The target was the sulfur carrier subunit of molybdopterin synthase from Gemmataceae, a small protein of molybdenum cofactor biosynthesis. Its binding site lay across several strands and the adjoining helices and loops, and the binder was a nanobody.

Target sequence: MTQVLVHLRLFAVFRDTLGADLIPVELPAGSTVADLRQALYCRWPTLRNLLERSAIAINQEYASDNHVLSSGDEAALIPPVSGGQPFSPIP

Starting nanobody: QVQLQESGGGLVQPGGSLRLSCAASGDFDSIDYVGWYRQAPGHQRELVAVKSSSGTTAYTESVKGRFTISRDNARKMVYLQMNSLKPEDTAVYYCNALREIPTPGGGVPYNYWGQGTQVTVSS

This is the structural model for those sequences.
Amino acid sequence: MTQVLVHLRLFAVFRDTLGADLIPVELPAGSTVADLRQALYCRWPTLRNLLERSAIAINQEYASDNHVLSSGDEAALIPPVSGGQPFSPIP
Amino acid sequence: QVQLQESGGGLVQPGGSLRLSCAASGDFDSIDYVGWYRQAPGHQRELVAVKSSSGTTAYTESVKGRFTISRDNARKMVYLQMNSLKPEDTAVYYCNALREIPTPGGGVPYNYWGQGTQVTVSS
Repeated sequence: MTQVLVHLRLFAVFRDTLGADLIPVELPAGSTVADLRQALYCRWPTLRNLLERSAIAINQEYASDNHVLSSGDEAALIPPVSGGQPFSPIP
Repeated sequence: QVQLQESGGGLVQPGGSLRLSCAASGDFDSIDYVGWYRQAPGHQRELVAVKSSSGTTAYTESVKGRFTISRDNARKMVYLQMNSLKPEDTAVYYCNALREIPTPGGGVPYNYWGQGTQVTVSS
């Protein structure tokens, strides 16, 4: 049926674990960032914990889970900092 | 294993057209996604076009309406028709094929890349 294709851009632990820096993901049209997360949980069950703790940026901007995806979007998976601590301001 | 070889790059004037070809050898029938990526000096490699085995396509915004990806399984070819070329399309263009093999821990992606073909759009 109607599908959209987005690209995962992978960094750090995701790139190292999956052995790739860009991976396409096919989703039904109308899918949101939340739907993308669920698809990734199913696709890589052993990465679920990491994916749950990771931020997603769409086309280089952080996006809410409600954001609707379009074909050609780039989704960057941004893993948490070491130890799960949030980003700290630096002088 | 899949091996990819691009051809059809070259020098072209703005507004011109080129057709890039990518010849695959090996197990092309098992490839889940085919695509074209490009890299200009000083930039990351970026998506240009991708096509899934189900026929879904996606294009980066700057090429929508101008570029068309196609796949010919019988001839083991991937094509990129590039129309209305602009100087900003100047880059090395790479053919890509991706196969994902399922495992209990999740899919394992295998990316295959060509060596690249230069496209230069100059006034």

Residues were numbered sequentially along each chain, without an antibody numbering scheme. All structures and binding effects were computed, and none was measured in an experiment.

In the starting model, the binder's first two complementarity-determining regions (CDR1 and CDR2) and its framework covered the target strands around Leu5, His7, Pro24 and Glu26. CDR3 reached target Leu18, Ile23 and the stretch from Arg43 to Thr46. This design served as the current lead until a variant surpassed it.

## Trial 1: A58V

A58V enlarged a CDR2 alanine that rested against target Leu5 and Ser71. Predicted binding was weaker, and the change was dropped. The variant could not be placed reliably on the target, so crowding by the branched valine was only a possible explanation.

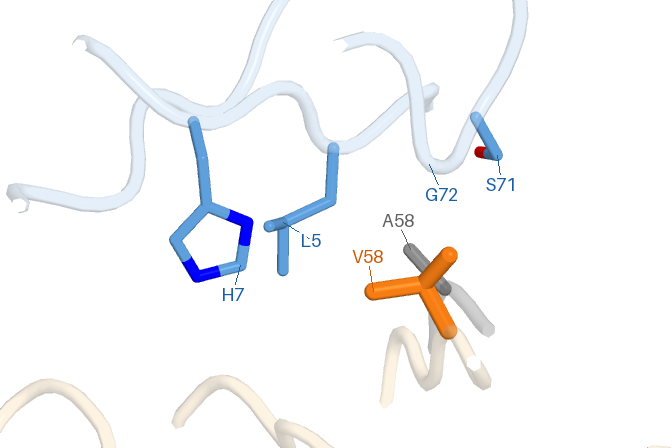
A58V, with the old side chain in gray, the new one in orange, and target Leu5, His7, Ser71 and Gly72 in blue. The close-ups each come from a single predicted structure, whose polar contacts are dashed; the text follows the consensus of the predictions, so the two can differ.

## Trial 2: Y33I

In CDR1, Y33I replaced a tyrosine lying against target Leu5 and Pro24. The change was predicted to impair binding greatly, and no dependable binding geometry emerged. Isoleucine is hydrophobic, but its branched shape may have been a poor substitute for a flat ring.

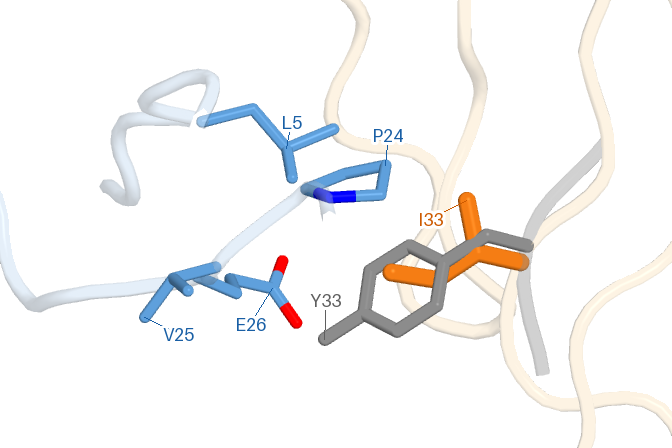
Y33I beside target Leu5, Pro24, Val25 and Glu26.

## Trial 3: Y33F and P109A

Y33F removed the hydroxyl from the same ring, while P109A replaced a CDR3 proline that contacted target Leu18 and Ile23. Together they gave much weaker predicted binding. The binder's placement was uncertain, and loss of the hydroxyl could not be separated from loss of proline's rigidity and nonpolar surface.

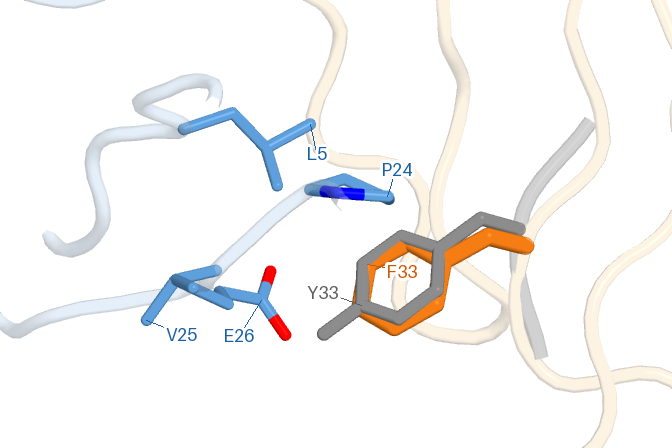
Y33F with target Leu5 and Pro24 to Glu26.

## Trial 4: Y33G

Y33G deleted the entire side chain that met target Leu5 and Pro24. Predicted binding was far weaker, with no well-defined complex. Glycine presumably left that nonpolar patch uncovered and may also have loosened the backbone.

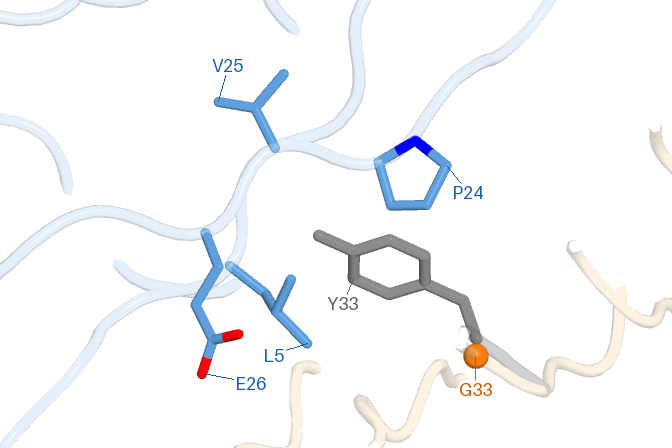
Y33G laid onto the earlier design's pose, near target Leu5 and Pro24.

## Trial 5: T56E, G105Y and G107D

T56E altered a CDR2 threonine that lay along target Gln3, Val4 and Leu5 and hydrogen-bonded to Glu26. G105Y and G107D replaced CDR3 glycines whose backbones bonded to the target, the first at Thr46 and the second at Arg43 and Trp44. The combination was predicted to impair binding severely. Its contacts could not be assigned, although repulsion between the new Glu56 and target Glu26 was one plausible contributor.

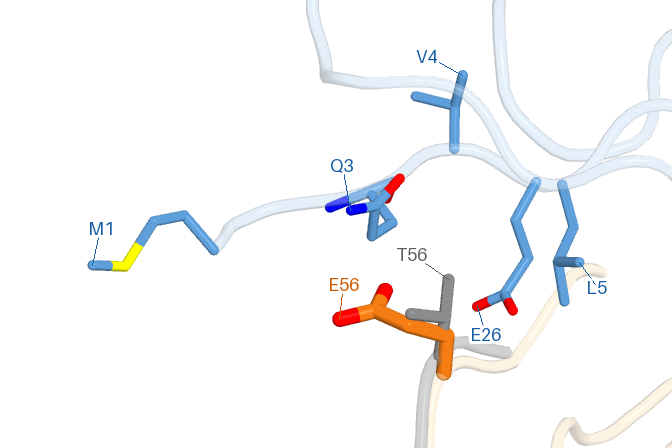
T56E among target Met1, Gln3, Val4, Leu5 and Glu26.

## Trial 6: T56M and G105K

T56M exchanged the threonine bonded to target Glu26 for methionine, and G105K put lysine at the glycine bonded to target Thr46. Predicted binding was much weaker, and the model gave no trustworthy arrangement. Both replacements of binder Thr56 had removed a short hydroxyl-bearing side chain, which suggested a shared cause, but neither was tested alone.

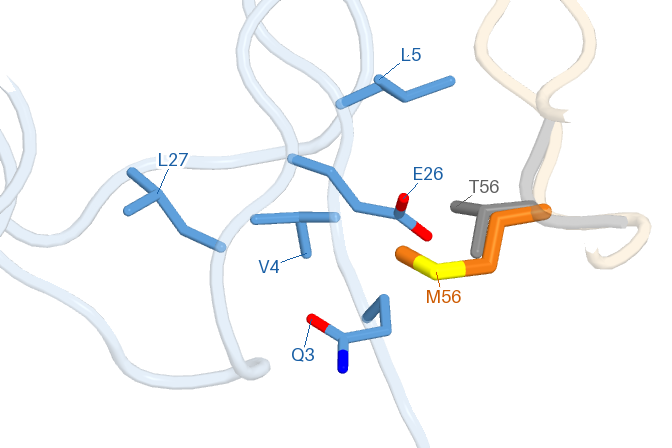
T56M overlaid on the earlier pose, with target Gln3, Leu5 and Glu26.

## Trial 7: S54D and P109K

S54D made an acid of a CDR2 serine that hydrogen-bonded to target Glu26, and P109K replaced the proline against target Leu18 and Ile23. The pair weakened predicted binding greatly and left the interface unresolved. Either charge could have been unfavorable, since aspartate would face another acid and lysine a nonpolar surface.

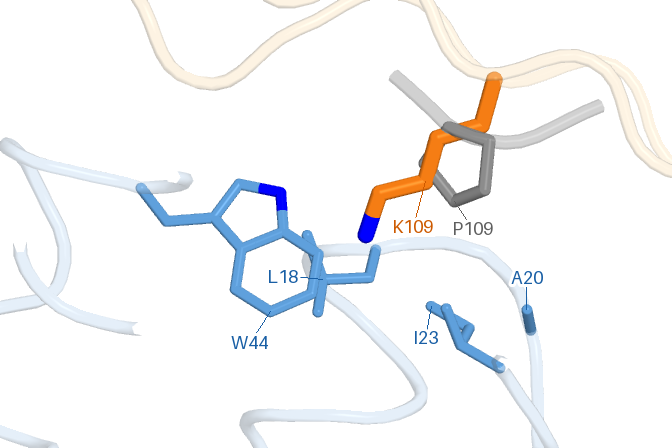
P109K superimposed on the earlier pose, with target Leu18, Ala20, Ile23 and Trp44.

## Trial 8: Y33N, E100Y and G105E

Y33N replaced the ring over target Leu5 and Pro24, E100Y removed a CDR3 salt-bridge partner of target Arg43, and G105E changed the glycine bonded to target Thr46. Predicted binding was far weaker, so the starting design remained the current lead. No reliable complex was obtained. Losing Tyr33 might have sufficed, given the earlier single changes, which left the value of the salt bridge unknown.

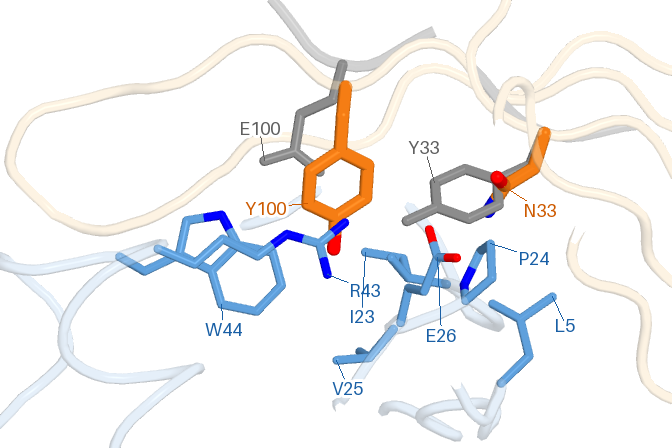
E100Y and Y33N laid onto the earlier pose, near target Leu5, Pro24, Arg43 and Trp44.

## Trial 9: V50W, P104R and G107T

V50W enlarged a CDR2 valine that touched target Leu5 and His7. In CDR3, P104R replaced a proline with no persistent target contact, and G107T replaced the glycine bonded to target Arg43 and Trp44. Predicted binding was much stronger, and this variant became the current lead.

Trp50 spread across target His7, Leu22, Ile23 and Pro24. Nearby, binder Tyr37 lost its contacts with target His7 and Leu22, while binder Leu47 gained Leu22 and Ala58 gained His7. Thr107 kept the backbone bond to target Trp44 and bonded to Arg43, though no longer backbone to backbone, and Arg104 found no lasting partner. Broader coverage of the strands by the indole ring was a likely contributor, but the trial did not isolate it.

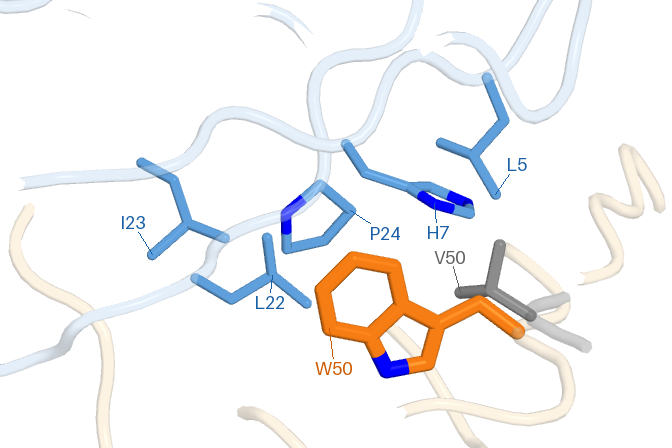
V50W with target Leu5, His7, Leu22, Ile23 and Pro24.

## Trial 10: D29S and Y59P

D29S changed a CDR1 residue without a consistent target contact, and Y59P replaced a CDR2 tyrosine that only grazed target His7 and Gly72. The pair was predicted to improve binding, and both were carried forward. Neither new residue engaged the target more closely, but neighboring Ala58 gained a backbone hydrogen bond to target His7, while binder Pro109 lost contact with target Leu18. Proline may have held the backbone in a shape suited to that bond, although a contribution from Ser29 remained possible.

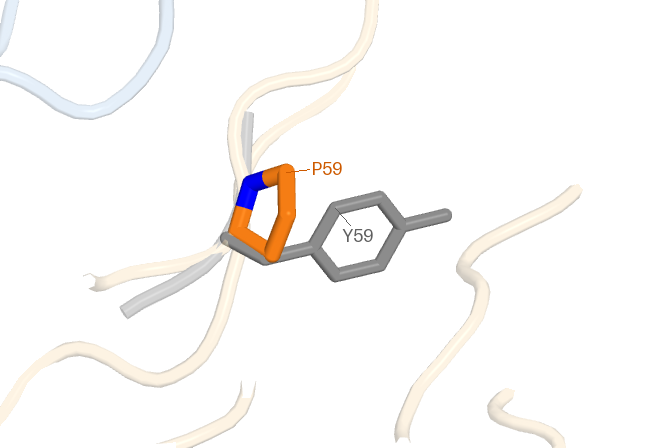
Y59P, with no target residue near enough to be drawn.

## Trial 11: G105L

G105L added a nonpolar side chain to a glycine that, in the current lead, lightly brushed target Arg43 through Thr46. Predicted binding was essentially unchanged, and glycine was retained. Leucine skimmed the same stretch and target Thr17, probably burying too little surface to matter.

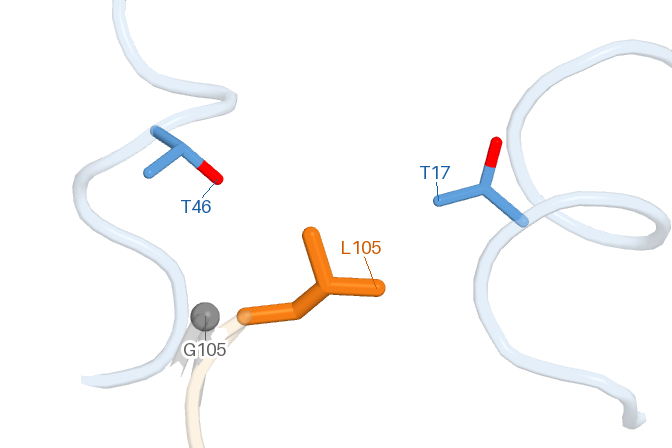
G105L near target Thr17 and Thr46.

## Trial 12: K51L and S52G

In CDR2, K51L replaced a lysine in marginal contact with target Leu5, and S52G removed a serine that hydrogen-bonded to target Glu26. The variant had weaker predicted binding and was set aside. Leu51 remained peripheral, Gly52 lacked the bond, and binder Thr56 lost both its own bond to Glu26 and its contact with Leu5. Binder Tyr33 gained a bond to Glu26 and Trp50 reached Leu5, but these apparently did not compensate for the disrupted hydroxyl cluster.

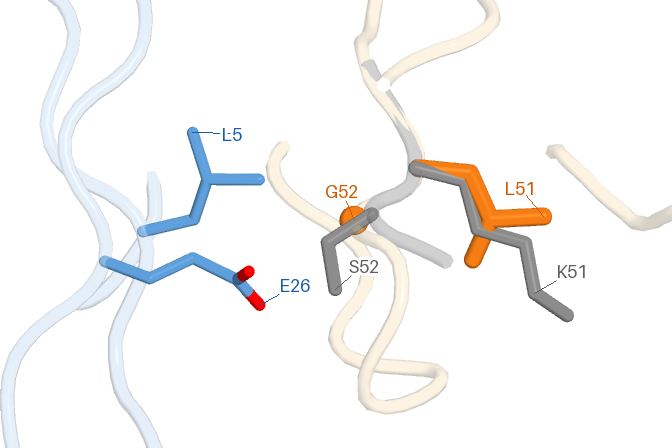
S52G and K51L with target Leu5 and Glu26.

## Trial 13: L98W

L98W enlarged a CDR3 leucine that by then sat against target Pro24. This was predicted to impair binding sharply. Tryptophan reached target Ile23 as well as Pro24, but binder Ala58 no longer nestled against target His7. The bulky ring may have shifted the binder's seating, so that a local gain in contact came with a poorer overall fit.

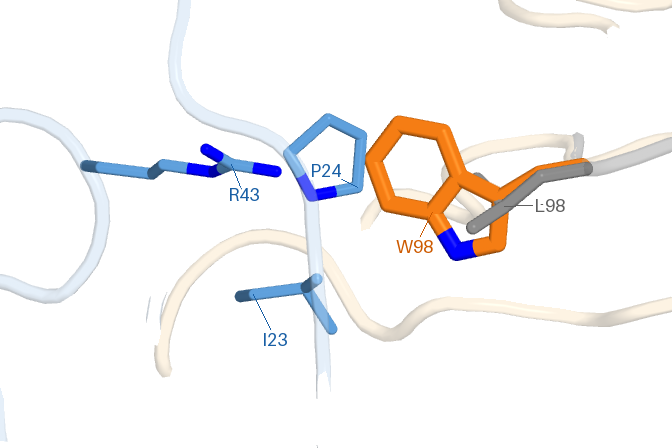
L98W beside target Ile23, Pro24 and Arg43.

## Trial 14: Y33F and W50V

Y33F trimmed the hydroxyl from the ring on target Leu5 and Pro24, and W50V reverted the tryptophan spanning target His7 and Leu22 to Pro24. Predicted binding was weaker, and neither change was kept. Phe33 preserved the tyrosine's contacts, whereas Val50 touched Leu5, His7 and Pro24 but missed Leu22 and Ile23. Binder Ala58 also lost its packing against His7. This pattern pointed toward the smaller residue at position 50, without excluding a role for the hydroxyl.

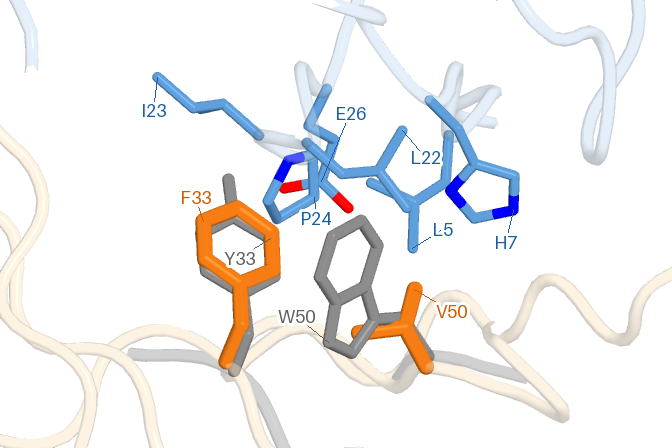
W50V and Y33F with target Leu5, His7, Leu22 to Pro24, and Glu26.

## Trial 15: L98I

L98I swapped the leucine against target Pro24 for its isomer. Stronger predicted binding made this the current lead. Ile98 still met Pro24, and binder Thr107 lost its hydrogen bond to target Arg43, so the contacts did not explain the gain. Branching nearer the backbone may have suited the local conformation.

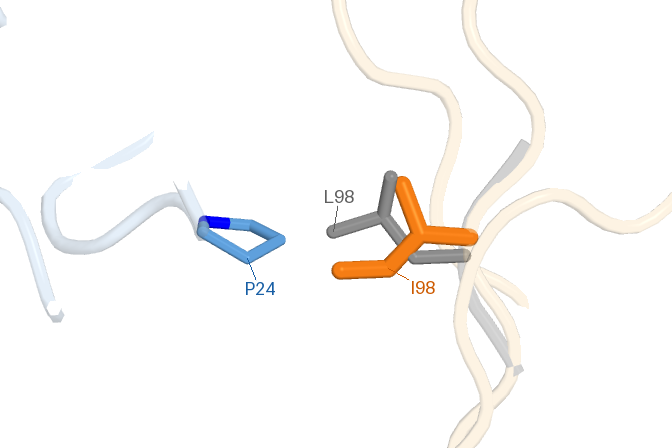
L98I next to target Pro24.

## Trial 16: Y33G

Y33G again removed the ring over target Leu5 and Pro24, this time with binder Trp50 and Ile98 present. Predicted binding was far weaker, and the binder could not be positioned with confidence. Those residues also touched Pro24, but seemingly could not stand in for the ring.

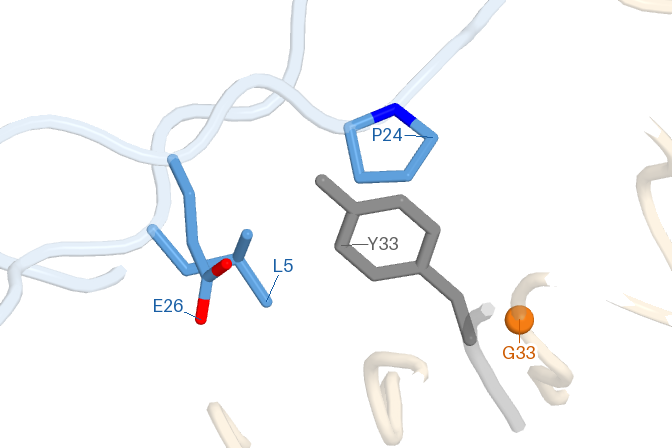
Y33G with target Leu5, Pro24 and Glu26.

## Trial 17: S54P

S54P put proline in place of a CDR2 serine bonded to target Glu26. The change was predicted to impair binding greatly. Pro54 made only glancing contact with Glu26, and binder Gly105 lost its backbone bond to target Thr46. Proline has neither a hydroxyl nor a backbone NH to offer a carboxylate, and it may also have distorted the turn.

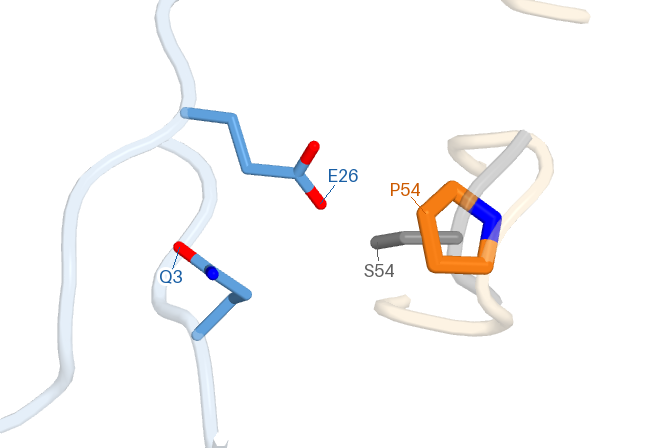
S54P near target Gln3 and Glu26.

## Trial 18: G105E

G105E placed an acid at the CDR3 glycine whose backbone bonded to target Thr46 in the current lead. Predicted binding stayed about the same, and the change was not adopted. Glu105 lay loosely beside target Arg43 through Thr46 without that bond, suggesting that the bond contributed little.

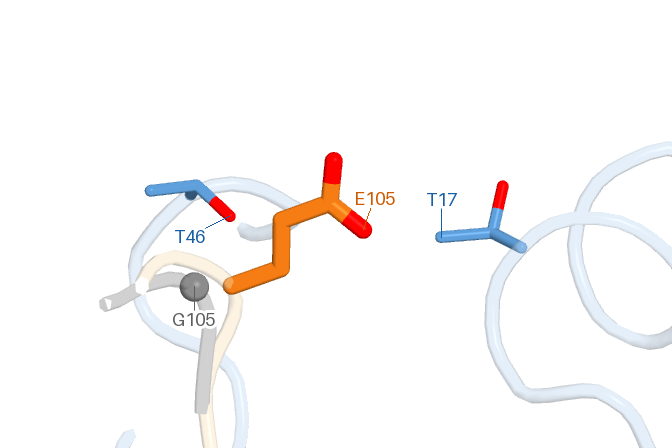
G105E with target Thr17 and Thr46.

## The resulting design

The best design carried D29S, V50W, Y59P, L98I, P104R and G107T. Its interface was modelled with confidence, and its predicted binding was much stronger than that of the starting nanobody.

Final sequence: QVQLQESGGGLVQPGGSLRLSCAASGDFSSIDYVGWYRQAPGHQRELVAWKSSSGTTAPTESVKGRFTISRDNARKMVYLQMNSLKPEDTAVYYCNAIREIPTRGGTVPYNYWGQGTQVTVSS

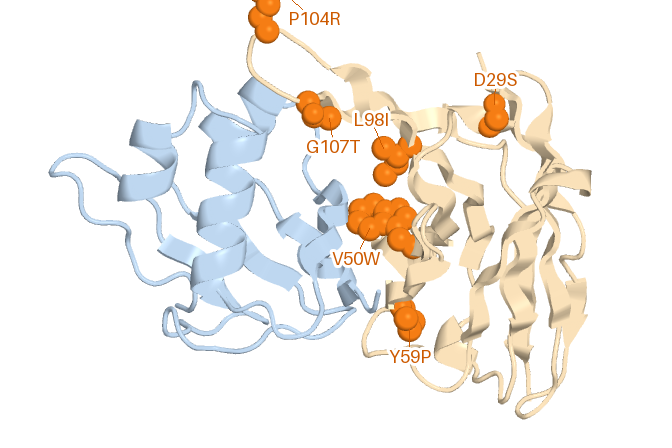
The final complex, with the target in pale blue, the binder in pale orange and the side chains that differ from the start as orange spheres.

The predictions favored a binder that covered the target strands with aromatic rings: tyrosine at position 33 over Leu5 and Pro24, and probably tryptophan at 50 across His7 and Leu22 to Pro24. They also favored short hydroxyl-bearing residues, binder Ser52, Ser54 and Thr56, around target Glu26. Alanine was preferred to valine at binder position 58, and isoleucine to leucine or tryptophan at 98. Binder Pro59 and Thr107 belonged to favorable combinations, while Glu100 and Pro109 maintained contacts with target Arg43 and Ile23, respectively, but none of these four was tested alone.

The predictions disfavored removing the ring at binder position 33, placing proline at 54 and adding bulk at 58 or 98. Less directly, they argued against acids facing target Glu26 and against replacing binder Pro109. Position 105, at the rim, accepted leucine or glutamate with no predicted benefit.